# Designing a minibinder against a Roseovarius polyketide cyclase family protein

A loop tyrosine, offering both a ring to lean on and a hydroxyl for hydrogen bonds, marks this site on a Roseovarius protein annotated as polyketide cyclase / dehydrase and lipid transport. All structures and binding outcomes here are computed, and none comes from an assay.

Target sequence: MKFRNKVDVSAPIDVVFMEVSDFPAIEKRAAKRGYDVQRLDVLREPGPGMVWDVSFEFRNNMREMEVELVELNAPDKMCVVSRSSSFAGSMIVDFLALSRTQTRVSLELELKAQNLTARLMLQSIKLMRSNLMNKLEGRMKGWARQIENSYRMSDVS

Starting binder, 64 residues: MVLSHEEVIRVRRREARREQRERRAALKAAGLKPPKVNLNPNPENVPGGAYGLKEGFLDILASL

In silico complex, binder last:
């Protein structure tokens, strides 16, 4: 099952890419939202092979997944994969400079069921596809505006 | 002694999950609940940077 979306960001491609690849900030934001995020790798610099163990409570059940950075090609592309007992997922982020000050961010999410129970759950998710796509679009637009605001504030001396 | 990248990940995964279980057990013993994830934040109320692309992916997975 795949989800695709695009958003245009009024900021240079290097600025946008740095925001997507600011892993310490992402970790901090996830922790504030209730995710228990721990790095498992010991790499000194960001790059493929970074791994996070992520756990959280949902509907009184603890859930766990592992996220791995598998590609980090500044400023054009980033790819992460995720694994849990029920699902394997991937996220591909492509960046295209539309101009010196405008970047298009294209996102592709893929979700694969890893057992029979997960296949049944995936059928239910297909029924909710439009709702999930709308949530994703709203989140991407909000994220884009935040980047634009940060860039404008840093660009003003 | 130098462990390979894969060996480091295996060891640290085991430790991280043990620590998570211990934290949950400690909270339960104290009559407390672990923090809950906000899976449906209103986009208008989400603070700047609170929703990154990785966080959006986590939200989709967690909604399952």
């Amino acid at each position: 099952m795949k989800f695709r979306n695009k958003v245009d960001v009024s900021a240079p491609i290097d600025v946008v890419f740095m925001e997507v690849s600011d892993f310490p900030a992402i970790e901090k934001r996830a922790a504030k939202r209730g995710y228990d995020v721990q790095r498992l790798d010991v790499l000194r610099e960001p790059g493929p092979g970074m791994v996070w163990d992520v756990s959280f409570e949902f509907r009184n059940n603890m859930r766990e997944m592992e996220v791995e950075l598998v590609e980090l090609n500044a400023p054009d592309k980033m790819c992460v994969v995720s694994r849990s007992s029920s699902f394997a997922g991937s996220m591909i982020v492509d960046f295209l400079a539309l101009s010196r000050t405008q970047t298009r961010v294209s996102l592709e999410l893929e979700l694969k069921a890893q057992n029979l129970t997960a296949r049944l759950m995936l059928q239910s998710i297909k029924l909710m596809r439009s709702n999930l796509m709308n949530k994703l679009e709203g989140r991407m637009k909000g994220w884009a505006r935040q980047i634009e605001n940060s860039y404008r504030m840093s660009d003003v001396s | 002694m130098v462990l390979s990248h894969e060996e480091v990940i295996r060891v640290r995964r085991r430790e991280a999950r043990r620590e998570q279980r211990e934290r949950r057990a400690a909270l339960k013993a104290a009559g407390l609940k672990p923090p809950k994830v906000n899976l449906n934040p209103n986009p208008e109320n989400v603070p700047g940077g609170a929703y990154g692309l990785k966080e959006g992916f986590l939200d989709i997975l967690a909604s399952l």

The binder has two helices joined by a long loop. The first lies along the target's strands, the loop passes the target's Tyr35, and the second brings its Phe57 against the target's Met91 and Leu109. Every mutation is in the binder, and each variant is built on and compared with the current lead, initially the starting design.

## The first helix and the target's strands

Phenylalanine in place of His5, serine in place of Arg12 and tyrosine in place of Leu61 yield a much looser predicted binder. In the lead, His5 hydrogen-bonds to the backbone of target Gly49, and Arg12 to that of target Arg39 and Leu40, while Leu61 has no steady partner. The variant cannot be placed reliably, so losing those bonds is only a plausible cause.

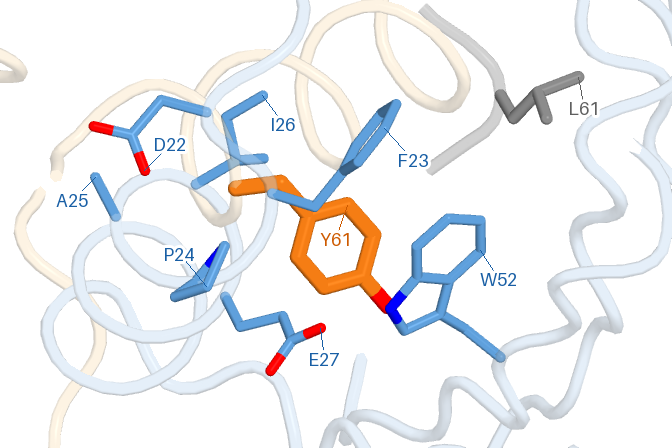
Tyrosine in place of Leu61, overlaid on the earlier pose near target Phe23 and Trp52, with the old side chain gray, the new orange and target residues blue. Dashes in these pictures mark polar contacts in a single prediction; the description keeps to bonds found in a majority of the models.

The predicted outcome for leucine in place of His5, with tryptophan in place of both Asn38 and Pro41, is a loss. Leucine cannot reproduce the histidine's hydrogen bond, and the bulky rings enter a loop where Asn38's backbone bonds to target Arg33. No dependable structure emerges to separate these effects.

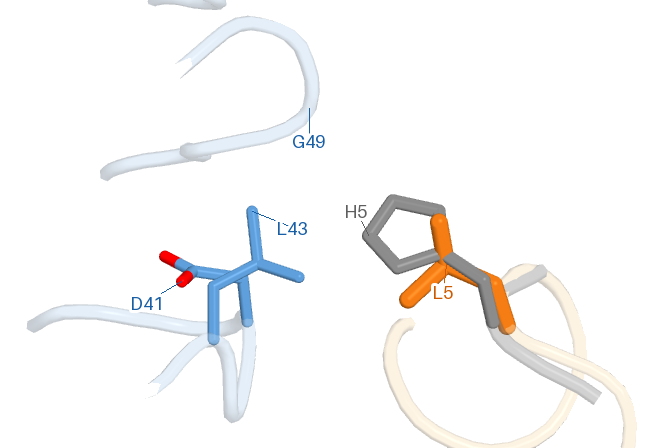
Leucine in place of His5, near target Asp41, Leu43 and Gly49.

The variant with phenylalanine in place of Arg17 and serine in place of Glu55 shows a large loss in predicted affinity. Arg17 forms salt bridges with target Asp53 and Glu64, whereas Glu55 only grazes target Arg33. The pose is uncertain, but an uncharged ring probably suits that acidic patch poorly.

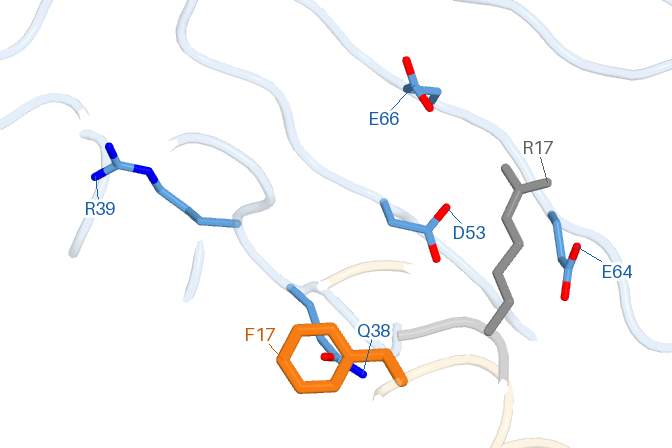
Phenylalanine in place of Arg17, overlaid on the earlier pose near target Asp53 and Glu64.

## The connecting loop and its flanking helices

Histidine in place of Gln20, leucine in place of Val37 and aspartate in place of Asn40 yield a tighter predicted binder, which becomes the current lead. Gln20 hydrogen-bonded to target Ser55; histidine bonds to target Asp36 and rests against Ser55 and Met62. Leu37 keeps the valine's target partners, Gly34, Tyr35 and Phe56. Position 40 trades a bond to target Lys135 for one from its backbone to target Arg33. The pose also shifts, so no single mutation earns the credit.

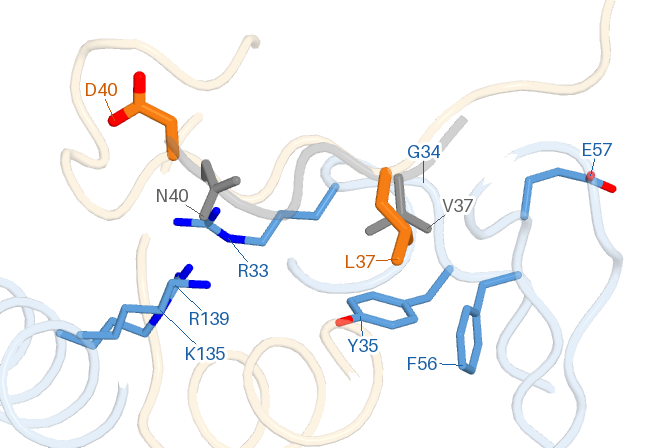
Leucine in place of Val37 and aspartate in place of Asn40, near target Arg33, Tyr35 and Phe56.

For serine in place of His5, glutamate in place of Arg12 and valine in place of Glu55, the computed outcome is a large loss. Glu55 now has a salt bridge to target Arg29, which valine cannot make, and glutamate cannot donate Arg12's hydrogen bonds. Either could matter, but the model finds no convincing arrangement.

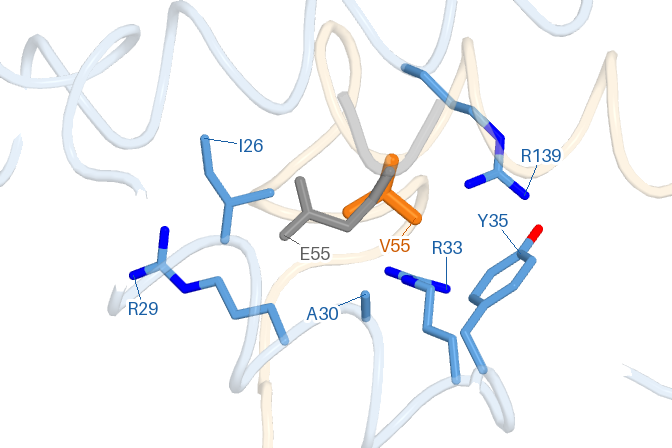
Valine in place of Glu55, near target Ile26, Arg29 and Arg33.

The variant with asparagine in place of His5, alanine in place of Gly48 and isoleucine in place of Leu58 loses predicted affinity. Asn5 misses the bond to target Gly49, and position 48 gives up a faint contact with target Lys32. Leu58 lay against target Tyr35 and Met65, but isoleucine holds neither in the shifted pose. Branching next to the backbone may fit badly here.

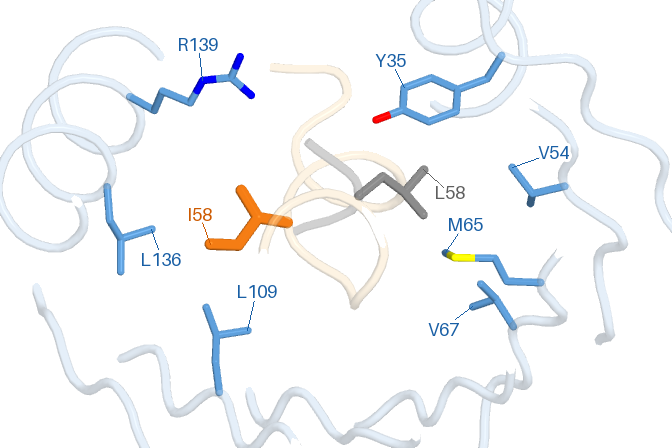
Isoleucine in place of Leu58, near target Tyr35 and Met65.

Lysine in place of Arg12, threonine in place of Arg17 and phenylalanine in place of Leu61 give a far looser modelled binder with no settled pose. Lysine keeps the charge but lacks the forked guanidinium group suited to bonding with the target's backbone. Threonine cannot replace Arg17's salt bridges, and phenylalanine enlarges a side chain that now touches target Met65.

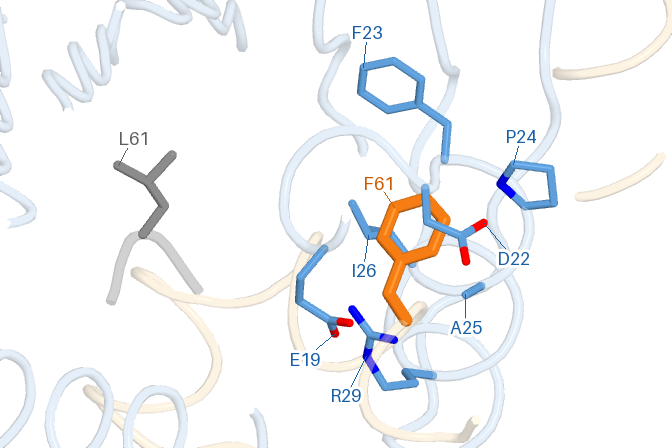
Phenylalanine in place of Leu61, overlaid on the earlier pose near target Phe23 and Ile26.

The expected outcome for threonine in place of Ile9, with lysine in place of both Arg23 and Leu53, is a large loss. In the lead, Ile9 covers target Leu40 and Val51, Arg23 pairs with target Asp36, and Leu53 nestles against target Val93, Met140 and Trp143. A charge among those nonpolar side chains is probably costly, though no trustworthy structure confirms it.

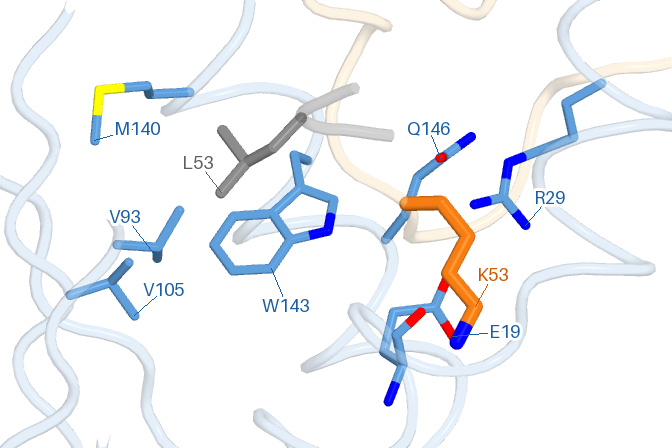
Lysine in place of Leu53, overlaid on the earlier pose near target Val93, Met140 and Trp143.

## The second helix and the contacts along the strands

The variant with asparagine in place of Lys54, aspartate in place of Glu55 and leucine in place of Gly56 gains predicted affinity and becomes the current lead. Asn54 keeps the lysine's contact with target Ile26 and adds a hydrogen bond to the backbone of target Val20. Asp55 retains the bridge to target Arg29, despite sitting near the like charge of target Glu19. Leu56 leans on target Arg139, which glycine hardly reached, and binder Leu53 picks up target Val20 and Met91. Together these suggest a better-seated helix.

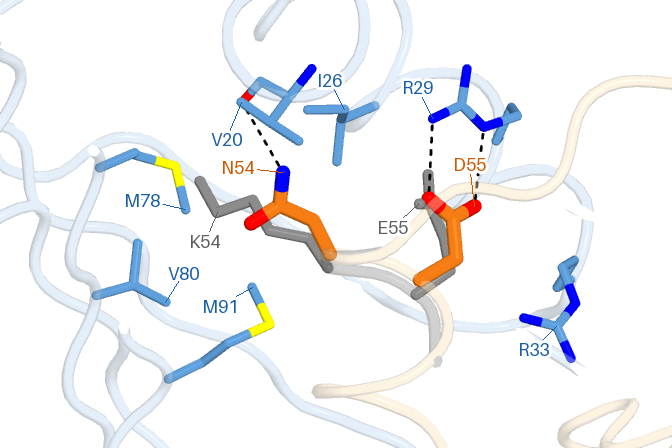
Asparagine in place of Lys54 and aspartate in place of Glu55, near target Val20, Ile26 and Arg29.

Arginine in place of His20, with valine in place of both Leu37 and Phe57, yields a looser predicted binder. Arg20 gains salt bridges to target Asp36 and Asp53 but leaves Met62, and Val37 lacks the backbone bond Leu37 made with target Glu57. Val57 keeps target Met91 and Leu109 but loses Val80, Ser82, Gly89 and Ser90. The new bridges apparently cannot offset these losses.

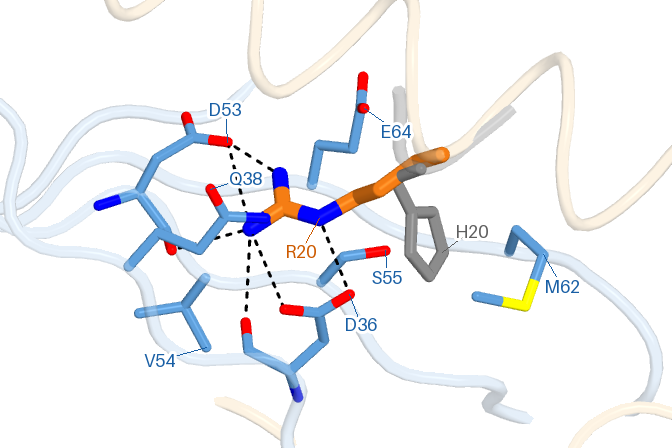
Arginine in place of His20, near target Asp36, Asp53 and Ser55.

With tyrosine in place of Arg12, valine in place of Pro41 and tyrosine in place of Leu58, the predicted outcome is a large loss. Pro41 only brushed target Arg139, so likelier causes are removing Arg12's bonds to the target's backbone or crowding target Tyr35 and Met65. The pose is too uncertain to decide.

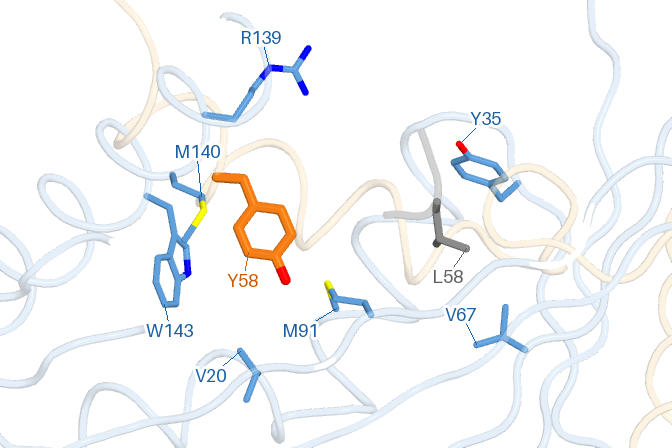
Tyrosine in place of Leu58, overlaid on the earlier pose near target Tyr35 and Arg139.

The variant with histidine in place of Arg12, valine in place of Ala16 and tyrosine in place of Ser63 drops sharply in computed affinity and has no reliable pose. Ala16 sat against target Asp53, and Ser63 skimmed target Phe58. Every Arg12 replacement so far accompanies a large loss, suggesting that its reach and hydrogen bonding matter, although it is never changed alone.

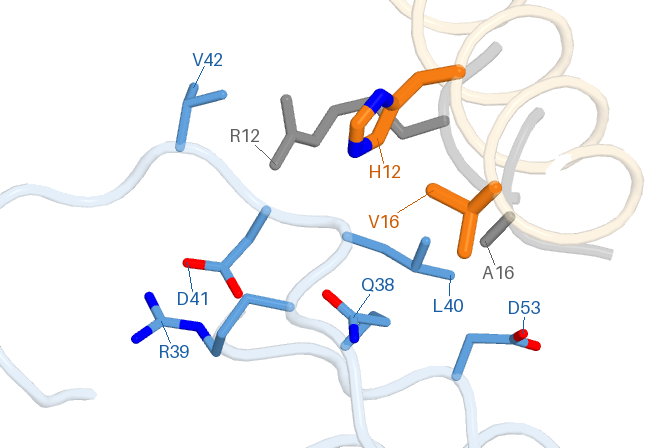
Histidine in place of Arg12 and valine in place of Ala16, near target Arg39, Leu40 and Asp53.

Valine in place of Leu37, glutamate in place of Gly49 and proline in place of Asn54 yield a looser modelled binder. Glu49 gains a salt bridge to target Lys32, and Pro54 contacts target Val20, Ile26 and Met91. However, proline cannot donate the bond to Val20, Val37 again lacks the bond to target Glu57, and binder Leu58 loses its bond to target Tyr35. These hydrogen bonds may be worth more than the added contacts.

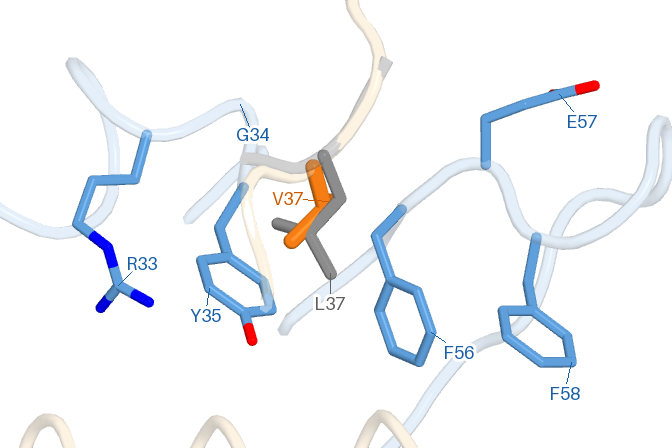
Valine in place of Leu37, near target Tyr35, Phe56 and Glu57.

## The target's arginines and nonpolar patches

The predicted outcome for alanine in place of Glu19 and glycine in place of Ala50 is a gain, making this the current lead. Glu19 only grazed target Gln38, and alanine has no steady partner. The backbone at position 50 switches its hydrogen bond from target Arg29 to Arg33, which binder Val46 now also touches. Glycine's flexibility may help the loop settle, but the contacts explain the gain only partly.

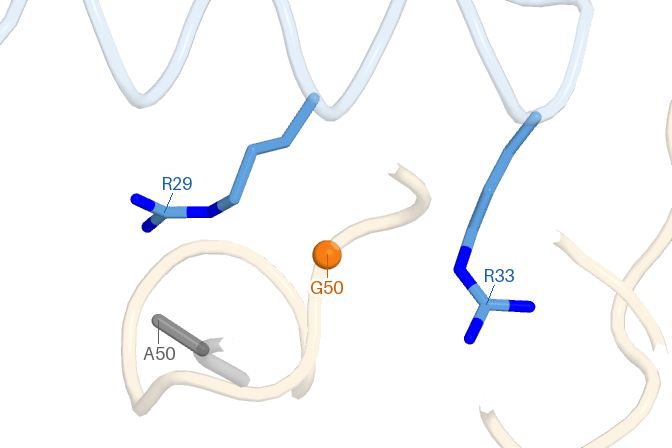
Glycine in place of Ala50, with the old binder overlaid on the new pose, near target Arg29 and Arg33.

The variant with tyrosine in place of Arg17, glutamate in place of Asp40 and histidine in place of Leu53 shows a large loss in predicted affinity. Tyr17 gives up the salt bridges to target Asp53 and Glu64, and Glu40 loses the bond to target Arg33. His53 stays among target Val20, Met91 and Val93 but leaves Trp143. Like lysine earlier, it brings polarity to a pocket that seems to prefer hydrocarbon.

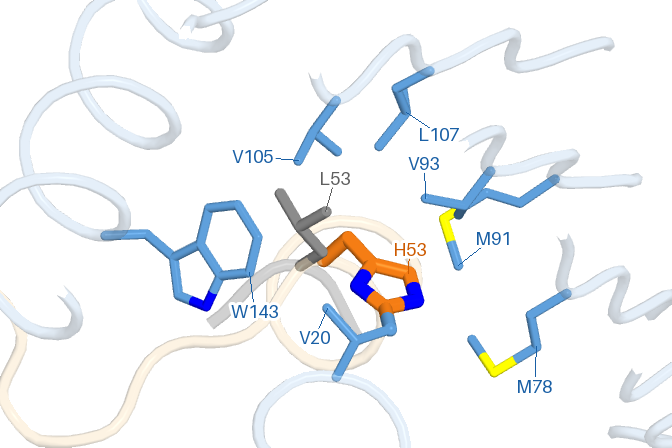
Histidine in place of Leu53, near target Val20, Met91, Val93 and Trp143.

Tyrosine in place of Ile9 and lysine in place of Arg13 yield a much looser predicted binder. Lys13 preserves the bridge to target Glu66. Tyr9 bonds to that same glutamate but loses target Asp41 and Val51, while binder His5 and Val8 let go of target Gly49 and Val42. The larger ring may lift this end of the helix.

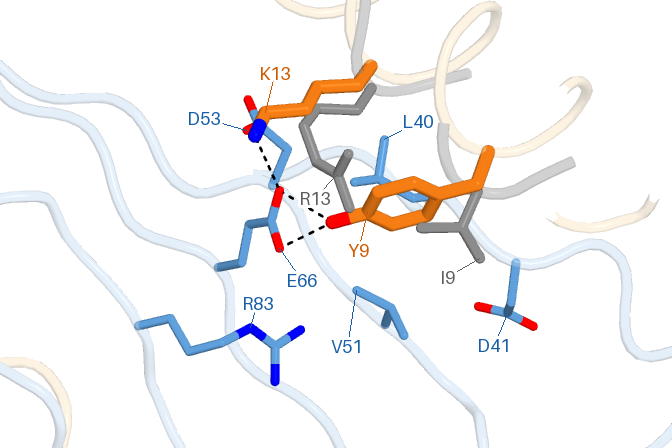
Tyrosine in place of Ile9 and lysine in place of Arg13, near target Leu40, Val51 and Glu66.

For methionine in place of Ile9, with phenylalanine in place of both Tyr51 and Leu64, the expected outcome is a loss. Phe51 turns a glancing contact with target Arg139 into a closer one, and Phe64 keeps the leucine's target partners, Phe87, Leu111 and Ile125. Met9 loses target Asp41, and binder His5 and Val8 again disengage, hinting that isoleucine's shape seats the helix.

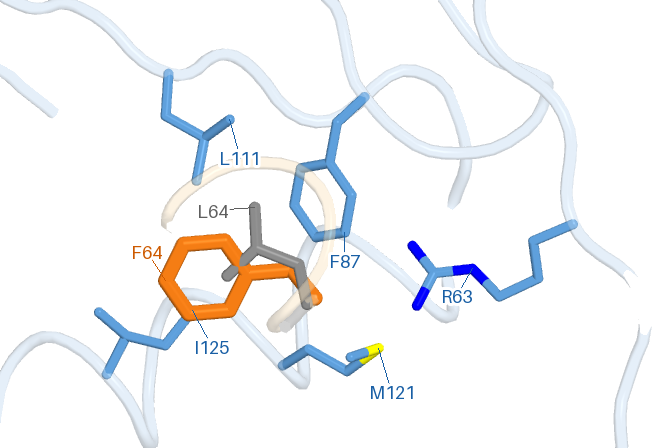
Phenylalanine in place of Leu64, near target Phe87, Leu111 and Ile125.

The variant with phenylalanine in place of both Gly50 and Leu58, and proline in place of Leu64, falls steeply in predicted affinity. Phe50 meets target Arg29 and Trp143 but forfeits the bond to Arg33. Phe58 still touches target Tyr35 and Met65, without the backbone bond, and Pro64 abandons the target patch around Phe87. Binder Asn54 and Asp55 also lose their polar contacts, suggesting a poorer fit along the helix.

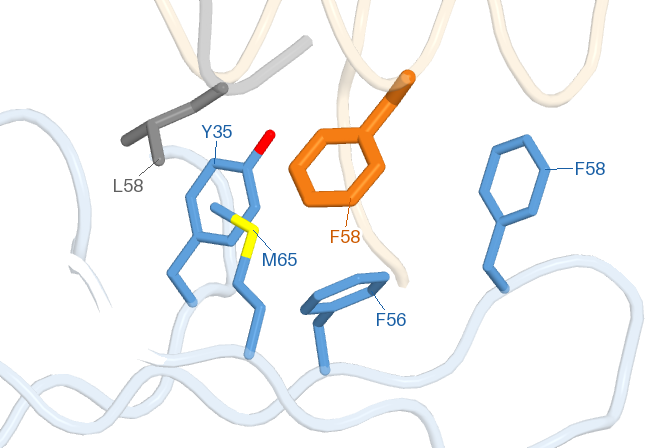
Phenylalanine in place of Leu58, with the old binder overlaid on the new pose, near target Tyr35, Phe56 and Met65.

## What this target wants

The best design is the lead that introduced Ala19 and Gly50, and it also carries His20, Leu37, Asp40, Asn54, Asp55 and Leu56. It is predicted to bind far better than the starting design, with a confidently modelled interface.

Final binder: MVLSHEEVIRVRRREARRAHRERRAALKAAGLKPPKLNLDPNPENVPGGGYGLNDLFLDILASL

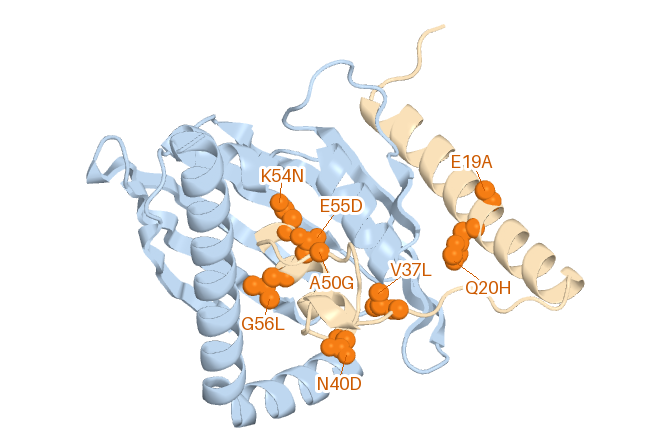
The final complex, with the target pale blue, the binder pale orange and side chains that differ from the start as orange spheres.

Because mutations came in groups, these preferences are inferences. On the binder's first helix, the predictions favor His5 and Arg12 for hydrogen bonds to the target's backbone, compact Ile9 between them, Arg17 facing target Asp53 and Glu64, and His20 beside target Asp36. In the binder's loop, they favor Leu37 against target Tyr35 and Phe56, and glycine at position 50 near target Arg33.

On the second helix and its tail, they favor nonpolar Leu53, Leu56, Phe57, Leu58 and Leu64, with Asn54 bonding to target Val20 and acidic Asp55 and Asp59 meeting the target's arginines. They argue against replacing Arg12 or Arg17, putting polar groups at position 53, shrinking Phe57, or reshaping Ile9 and Leu58, even when a variant offers a new salt bridge or a larger ring in exchange.